# Fitting a nanobody to an Hsp90 activator homologue

How can a binder grip a surface where acidic and basic side chains lie among methionines, prolines and aromatic rings? It has to cover nonpolar patches while compensating any polar group it takes away from water. That is the problem a nanobody faces at this site on the Activator of Hsp90 ATPase homologue 1/2-like C-terminal domain-containing protein. Every structure here is predicted, and every binding outcome is inferred from those models rather than measured.

Target: MTQPVLIRAAKPETFTVERDYDHPVSLVFWAFTDLEAKQMWYGGKPKWEVTHHTLDLTVGGWEKWRGRPHGDAPWMTNDGFYLDILPDERIIHQYTMTMDGKLFTVSQQVLEFASKGQGSHIRLTEQILFIDGVDHLEDRISGTQGMLDSLNAHLDTLPEKQK

Starting nanobody: EVQLVESGGGLVQPGGSLRLSCAASGFTFEDYDMSWVRQAPGKGLEWIGRINMYGTPKYNPSLESLVTISRDNSKNTLYLQMNSLRAEDTATYYCARNRYPFSDDIDDLDYWGQGTTVTVSS

This is the structural model for those sequences.
Amino acid sequence: MTQPVLIRAAKPETFTVERDYDHPVSLVFWAFTDLEAKQMWYGGKPKWEVTHHTLDLTVGGWEKWRGRPHGDAPWMTNDGFYLDILPDERIIHQYTMTMDGKLFTVSQQVLEFASKGQGSHIRLTEQILFIDGVDHLEDRISGTQGMLDSLNAHLDTLPEKQK
Amino acid sequence: EVQLVESGGGLVQPGGSLRLSCAASGFTFEDYDMSWVRQAPGKGLEWIGRINMYGTPKYNPSLESLVTISRDNSKNTLYLQMNSLRAEDTATYYCARNRYPFSDDIDDLDYWGQGTTVTVSS
């Protein structure tokens, strides 16, 4: 019979996810930076229950988000603070995540945007500390990929002449 | 109401393969991580693994080479493929729903099926 052991550890990881979009870089950058646009795709799926989402797109400004994937899940927060914003080129922010008020992620993320033909290319690089073994790298990568795929689906619904 | 119904159990010879299915109803299946757990006769519960809502599995390291978990969200069905079965794989196999995303803790499984029995014997 093994005793439960609470291990207070930070596990450092780094990952990169890349995507091509059939949309110009200005539209993709706008989708990350306009709160109303971001609310249409951000948080994994449109059917996540989101109770709070604000975004102050300035260096030193905050993005704050609170939601859950279904009614039986604990409430999660994702609160980030911008370090660098280069229009159509790069966003750097640091963020934390909590679950039921308990910290489980400390991270910094770099989003890089580039034109690719008539479309665009995104590279998301994250240095992350997983706190107390709650989340795991493979789950985080698949969630990040799902989020970026939701963005592509959303952009495909927009009128082309609007940007 | 949440229902999970396992099927596909039965008698299989050592070295054989078996695929278990779990039919889910009463909730939005695609929004939940799902788990497989087994219990050998006279033993405690053993977590086999889980699969997240995006289809990425994570396994108990001691079983990783023997099992594959998959899901078909269009059919509300969870699967467990088992290969190279041994007598010690004789157990009741349970499908269960994860209350928390990305949890490996059996105590975070909120609804369980009644189980399907696999017997590995010559």

Numbering is sequential along each chain and follows no antibody scheme. All swaps are in the binder, and each mutant is compared with the running best, initially the starting nanobody.

## The three CDR loops

With Met53Lys/Thr56Ser, is predicted binding tightened or loosened?

Result: Loosened, and greatly. Both original CDR2 residues only graze the target, Met53 near its Lys45 and Pro69, and Thr56 near its Glu138 and Ser142. The mutant cannot be placed reliably. Repulsion between the new lysine and target Lys45 is plausible, but neither swap is tested alone.

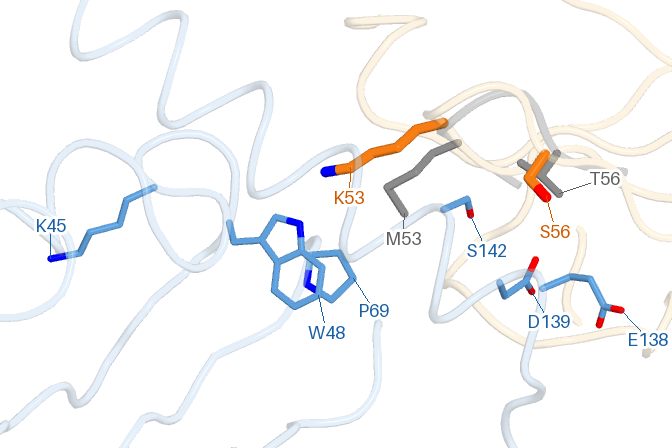
Met53Lys/Thr56Ser near target Lys45, Pro69, Glu138 and Ser142, with old side chains gray, new ones orange and target residues blue. Each close-up shows one of several predicted models, with close polar atoms joined by dashes; only those that persist from model to model count as bonds in the text.

Is Asp31Lys/Phe102Glu predicted to improve on the running best?

Result: No, it is a large step backward. Binder Asp31 in CDR1 pairs with target Lys45 and Lys47, while Phe102 in CDR3 rests against target Met99, Phe104, Val134, Asp135 and Asp139. No dependable binding arrangement emerges for the mutant, perhaps because both swaps bring like charges together.

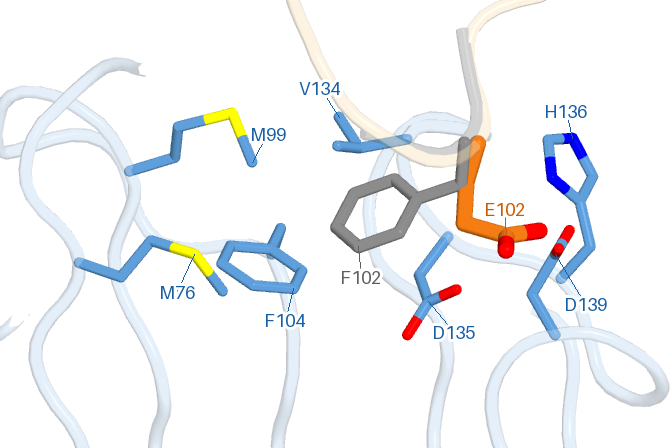
Phe102Glu laid onto the earlier design's pose, near target Met99, Phe104, Asp135 and Asp139.

## Around the target's histidine loop

What is the expected effect of Tyr32His/Arg99Ile?

Result: It is expected to diminish binding. In CDR1, histidine keeps the tyrosine's packing and hydrogen bond with target His70 but loses the bond to Asp72. In CDR3, isoleucine gives up the arginine's hydrogen bond to that aspartate's backbone. New packing by binder Pro101 against target Pro74 and Met99 apparently fails to compensate.

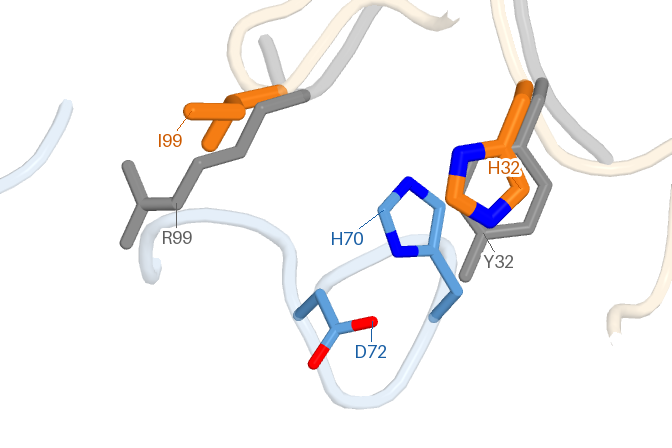
Tyr32His/Arg99Ile beside target His70 and Asp72.

If the binder carries Asp31Val, does modelled binding get stronger?

Result: Yes, it does, and this mutant becomes the running best. Salt bridges to target Lys45 and Lys47 give way to packing against Lys47 and His70, and binder Met53 now meets target Trp48. Exposed salt bridges compete with water, so nonpolar contact may be worth more here.

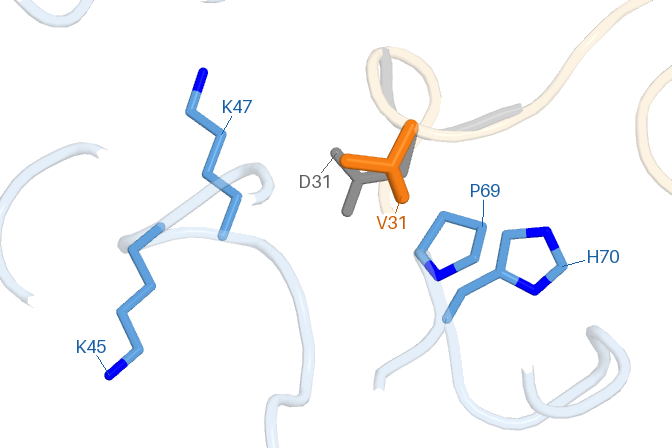
Asp31Val among target Lys45, Lys47, Pro69 and His70.

Does Tyr32Phe tighten or loosen predicted binding?

Result: It loosens it, by the look of it. The ring lies against target Pro69 and His70, but the hydrogen bonds to His70 and Asp72 disappear. Other contacts shift too, yet the swap removes only a hydroxyl, which suggests that those bonds matter.

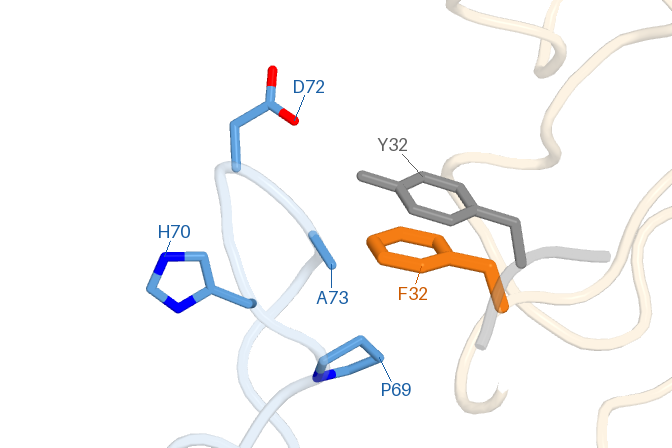
Tyr32Phe beside target Pro69, His70, Asp72 and Ala73.

## The target's helix and neighbouring patches

Is Glu30Asp/Tyr54Trp a predicted improvement on the running best?

Result: Yes, an improvement, and both swaps carry forward. The shorter CDR1 acid retains its packing and salt bridge with target Lys47. In CDR2, tryptophan covers target Ser142 and Gly143 but loses the tyrosine's contact with Gly146. A broad ring may suit these small helix residues, though the contacts neither explain the gain nor assign it to one swap.

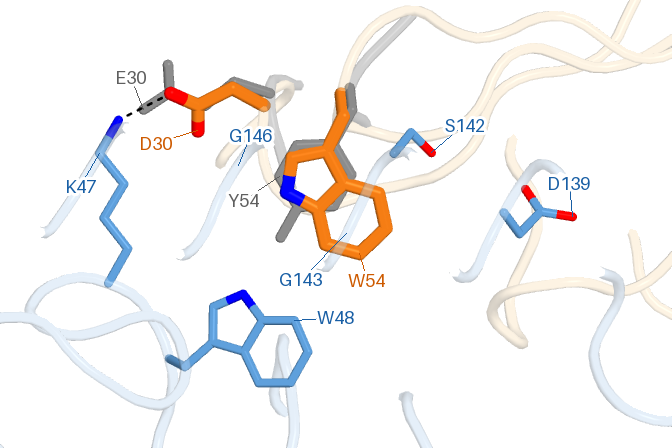
Glu30Asp/Tyr54Trp with target Lys47, Ser142, Gly143 and Gly146.

What effect is expected from Tyr32Thr/Phe102Arg?

Result: Binding is expected to fall sharply. Threonine touches target His70 but makes neither of the tyrosine's hydrogen bonds. Arginine forms a salt bridge with target Asp135, yet abandons the ring's contacts with target Met99 and Phe104 and approaches the like charge of target Arg140. Either swap could contribute.

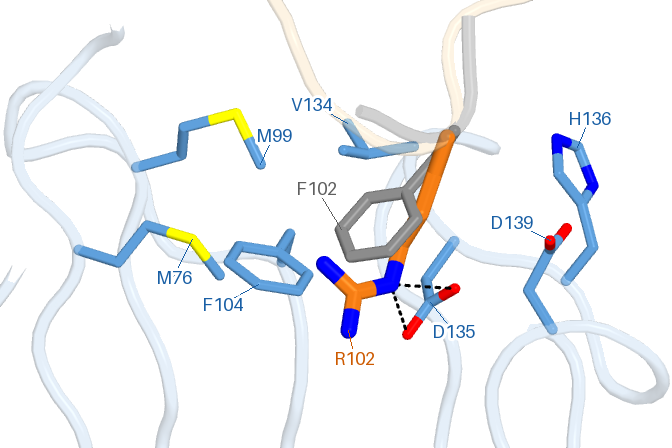
Phe102Arg among target Met99, Phe104, Asp135 and Asp139.

Would Arg50Lys/Thr56Arg strengthen modelled binding?

Result: No, it would weaken it greatly. Binder Arg50 in CDR2 forms a salt bridge with target Asp139, whereas the shorter lysine finds no lasting partner. The new Arg56 pairs with that aspartate and touches target Glu138, so supplying the charge from elsewhere seems insufficient.

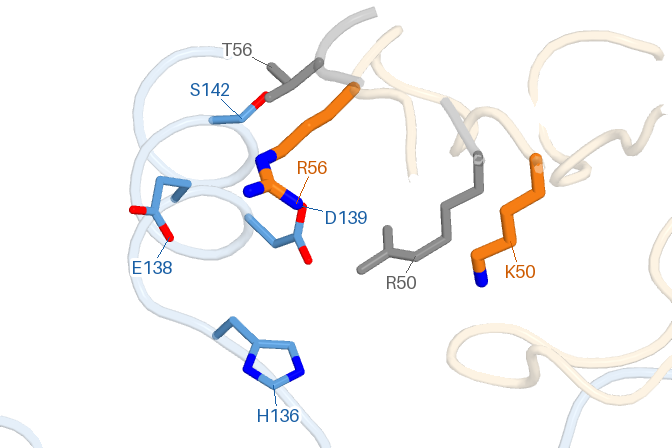
Arg50Lys/Thr56Arg near target His136, Glu138, Asp139 and Ser142.

With Phe102His, is computed binding tighter or looser?

Result: Looser, it appears. Histidine hydrogen-bonds to target Asp135 and stays against Asp139, but packing with target Met99 and Phe104 is lost, as is the backbone bond to His136. This lone swap suggests that a smaller, polar ring is a poor match for the hydrophobic patch.

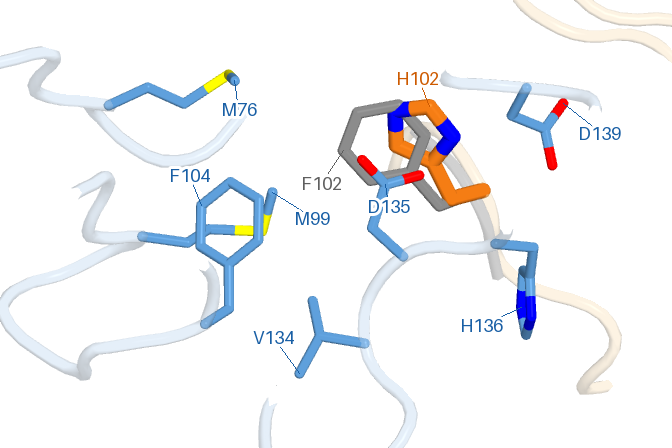
Phe102His with target Met99, Phe104, Asp135 and His136.

Is Arg50Asn predicted to outperform the running best?

Result: No, it is a step backward. The short, neutral asparagine no longer reaches target Asp139. Binder Lys58 takes over the salt bridge without restoring the design's standing, again suggesting that the contact is best made from position 50.

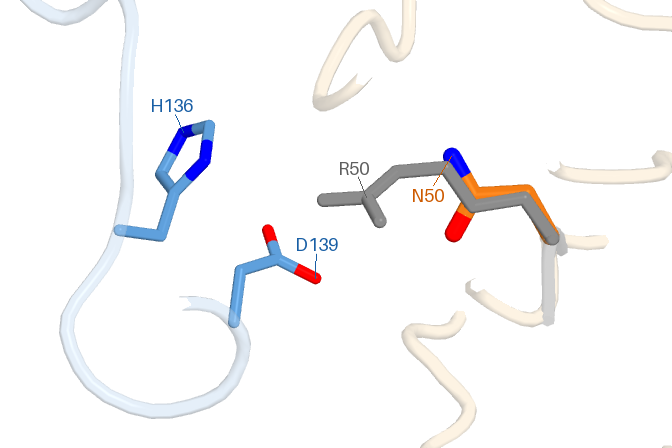
Arg50Asn near target His136 and Asp139.

What is Trp54Phe/Phe102Gly expected to do to binding?

Result: It is expected to diminish it greatly. Binder Phe54 still covers target Ser142 and Gly143 and adds Gly146. Glycine has no side chain to offer target Met99 and Phe104, and only skims the nearby surface. That loss is the likelier cause, although the swaps are not separated.

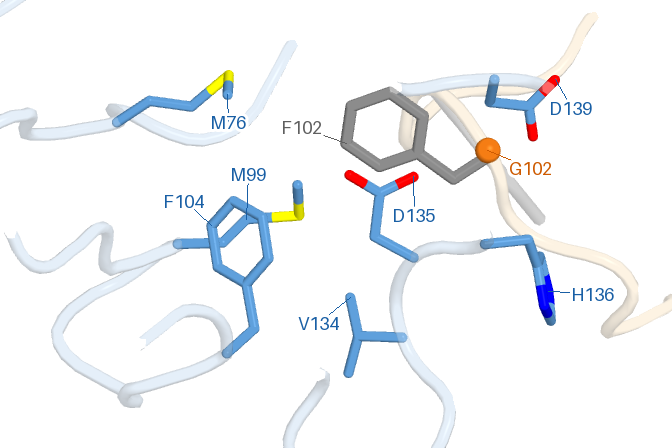
Phe102Gly among target Met99, Phe104, Val134, His136 and Asp139.

## Facing the target's aspartates

If the binder carries Arg99Asn, does predicted binding get stronger?

Result: No, it stays about the same, and the swap is not kept. Arginine leans on target Asp72, while asparagine scarcely reaches that loop. The contact seems dispensable, or is offset by new ones from binder Thr56 and Lys58.

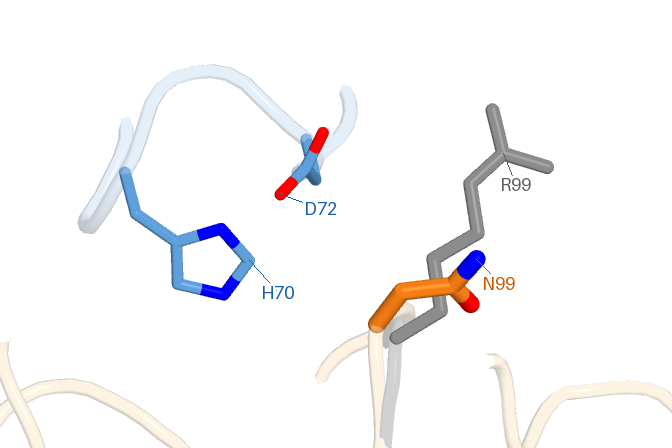
Arg99Asn beside target His70 and Asp72.

With Arg50Tyr, is modelled binding tightened or loosened?

Result: Seemingly neither, so the running best keeps Arg50. Tyrosine replaces the salt bridge to target Asp139 with a hydrogen bond and packing. Since lysine and asparagine both lose this partner, reaching the aspartate appears to matter more than carrying a positive charge.

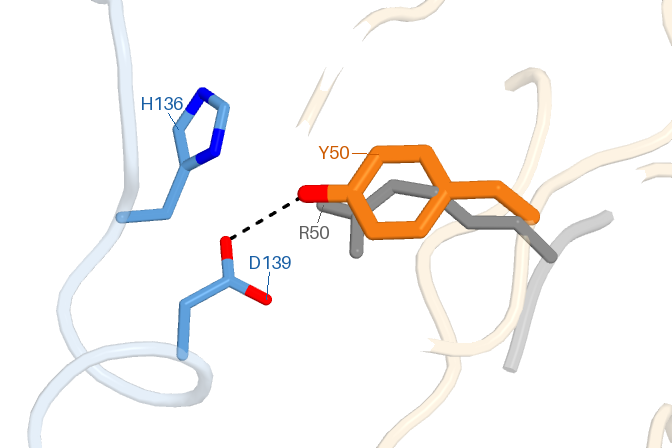
Arg50Tyr near target His136 and Asp139.

## Across the target's loops and helix

Is Val31Glu/Trp54Asn predicted to improve on the running best?

Result: No, it is a large step backward. The swaps remove a valine nestled against target Lys47, Pro69 and His70, and a ring covering target Ser142 and Gly143. Lost packing is a reasonable explanation, but the mutant's placement is too uncertain to reveal new contacts.

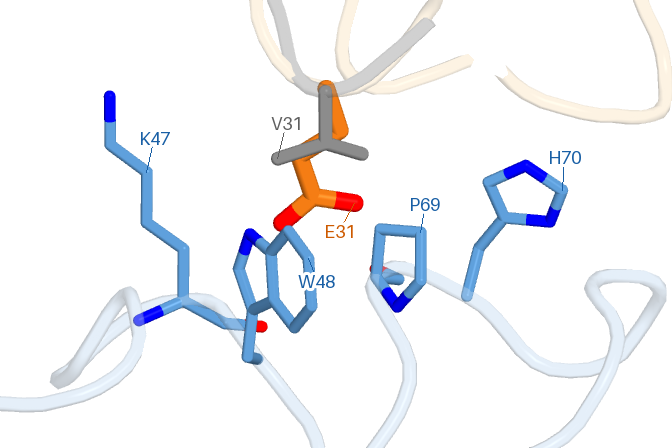
Val31Glu with target Lys47, Trp48, Pro69 and His70.

What is the expected effect of Pro57Ala/Arg99Trp?

Result: It is expected to enhance binding, and both swaps join the running best. Position 57 in CDR2 makes no consistent target contact before or after. Tryptophan rests on target Asp72 just as arginine does, while binder Tyr100 gains contact with target Met99, and binder Pro101 with target Pro74. CDR3 may sit more snugly, but either swap could be responsible.

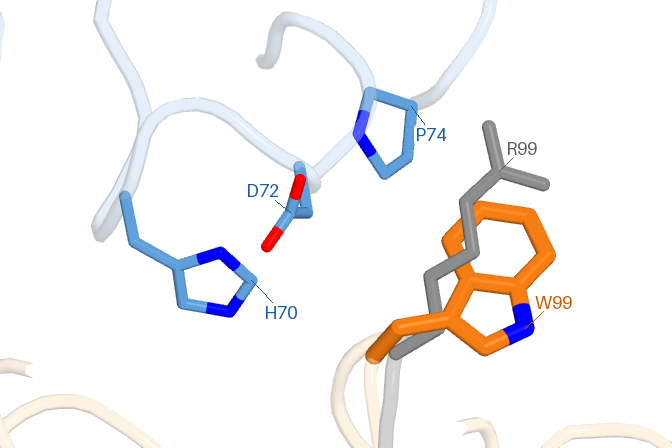
Arg99Trp beside target His70, Asp72 and Pro74.

Would Asn52Ser make computed binding stronger?

Result: No, it would weaken it instead. This CDR2 asparagine hydrogen-bonds to both Asp139 and Ser142 of the target, whereas serine holds only Asp139. Binder Phe102 also loses its contacts with target Met99 and His136. The longer amide probably helps seat the binder by bridging two helix residues.

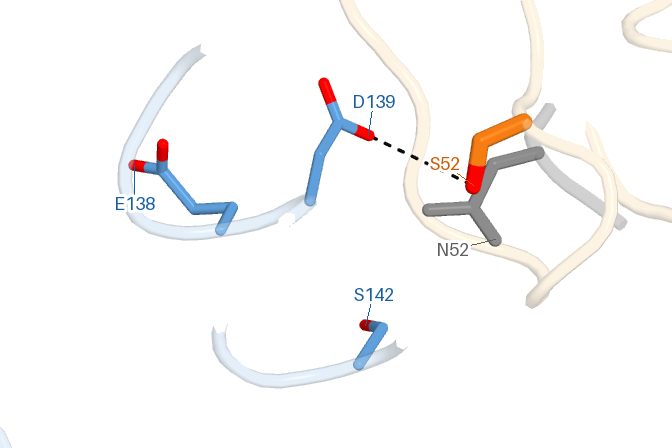
Asn52Ser near target Glu138, Asp139 and Ser142.

## The whole interface

The best design overall carries Glu30Asp/Asp31Val/Tyr54Trp/Pro57Ala/Arg99Trp. It is predicted to bind far better than the starting nanobody, and its interface is modelled with confidence.

Final nanobody: EVQLVESGGGLVQPGGSLRLSCAASGFTFDVYDMSWVRQAPGKGLEWIGRINMWGTAKYNPSLESLVTISRDNSKNTLYLQMNSLRAEDTATYYCARNWYPFSDDIDDLDYWGQGTTVTVSS

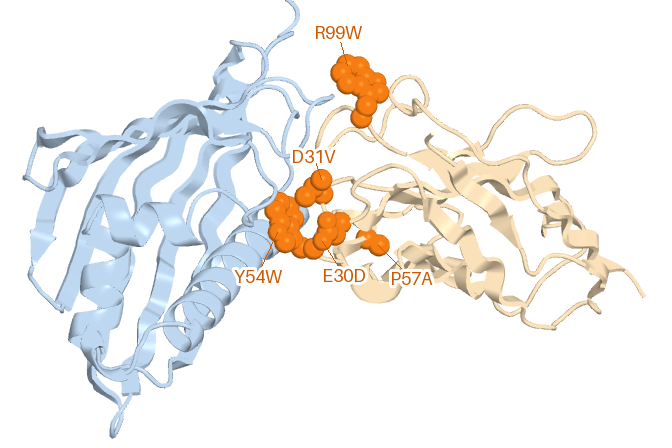
The final complex, with the target pale blue, the binder pale orange and side chains that differ from the start as orange spheres.

The predictions favor hydrophobic packing supported by well-placed polar contacts. At binder position 102 they favor phenylalanine, which in the final model meets target Met76, Met99 and Phe104. At 31 they prefer valine to aspartate. The polar anchors appear to be Tyr32, with its hydroxyl for target His70 and Asp72; Asn52, bridging target Asp139 and Ser142; and a long hydrogen-bond donor at 50, arginine or tyrosine, that reaches target Asp139.

Tryptophans at binder positions 54 and 99 are also favored, though only as tested, alongside Asp30 and Ala57 respectively. The models argue against shrinking Phe102 or making it polar, removing the Tyr32 hydroxyl, and shortening the side chains at 50 or 52. A new salt bridge nearby is not predicted to make up for a lost anchor.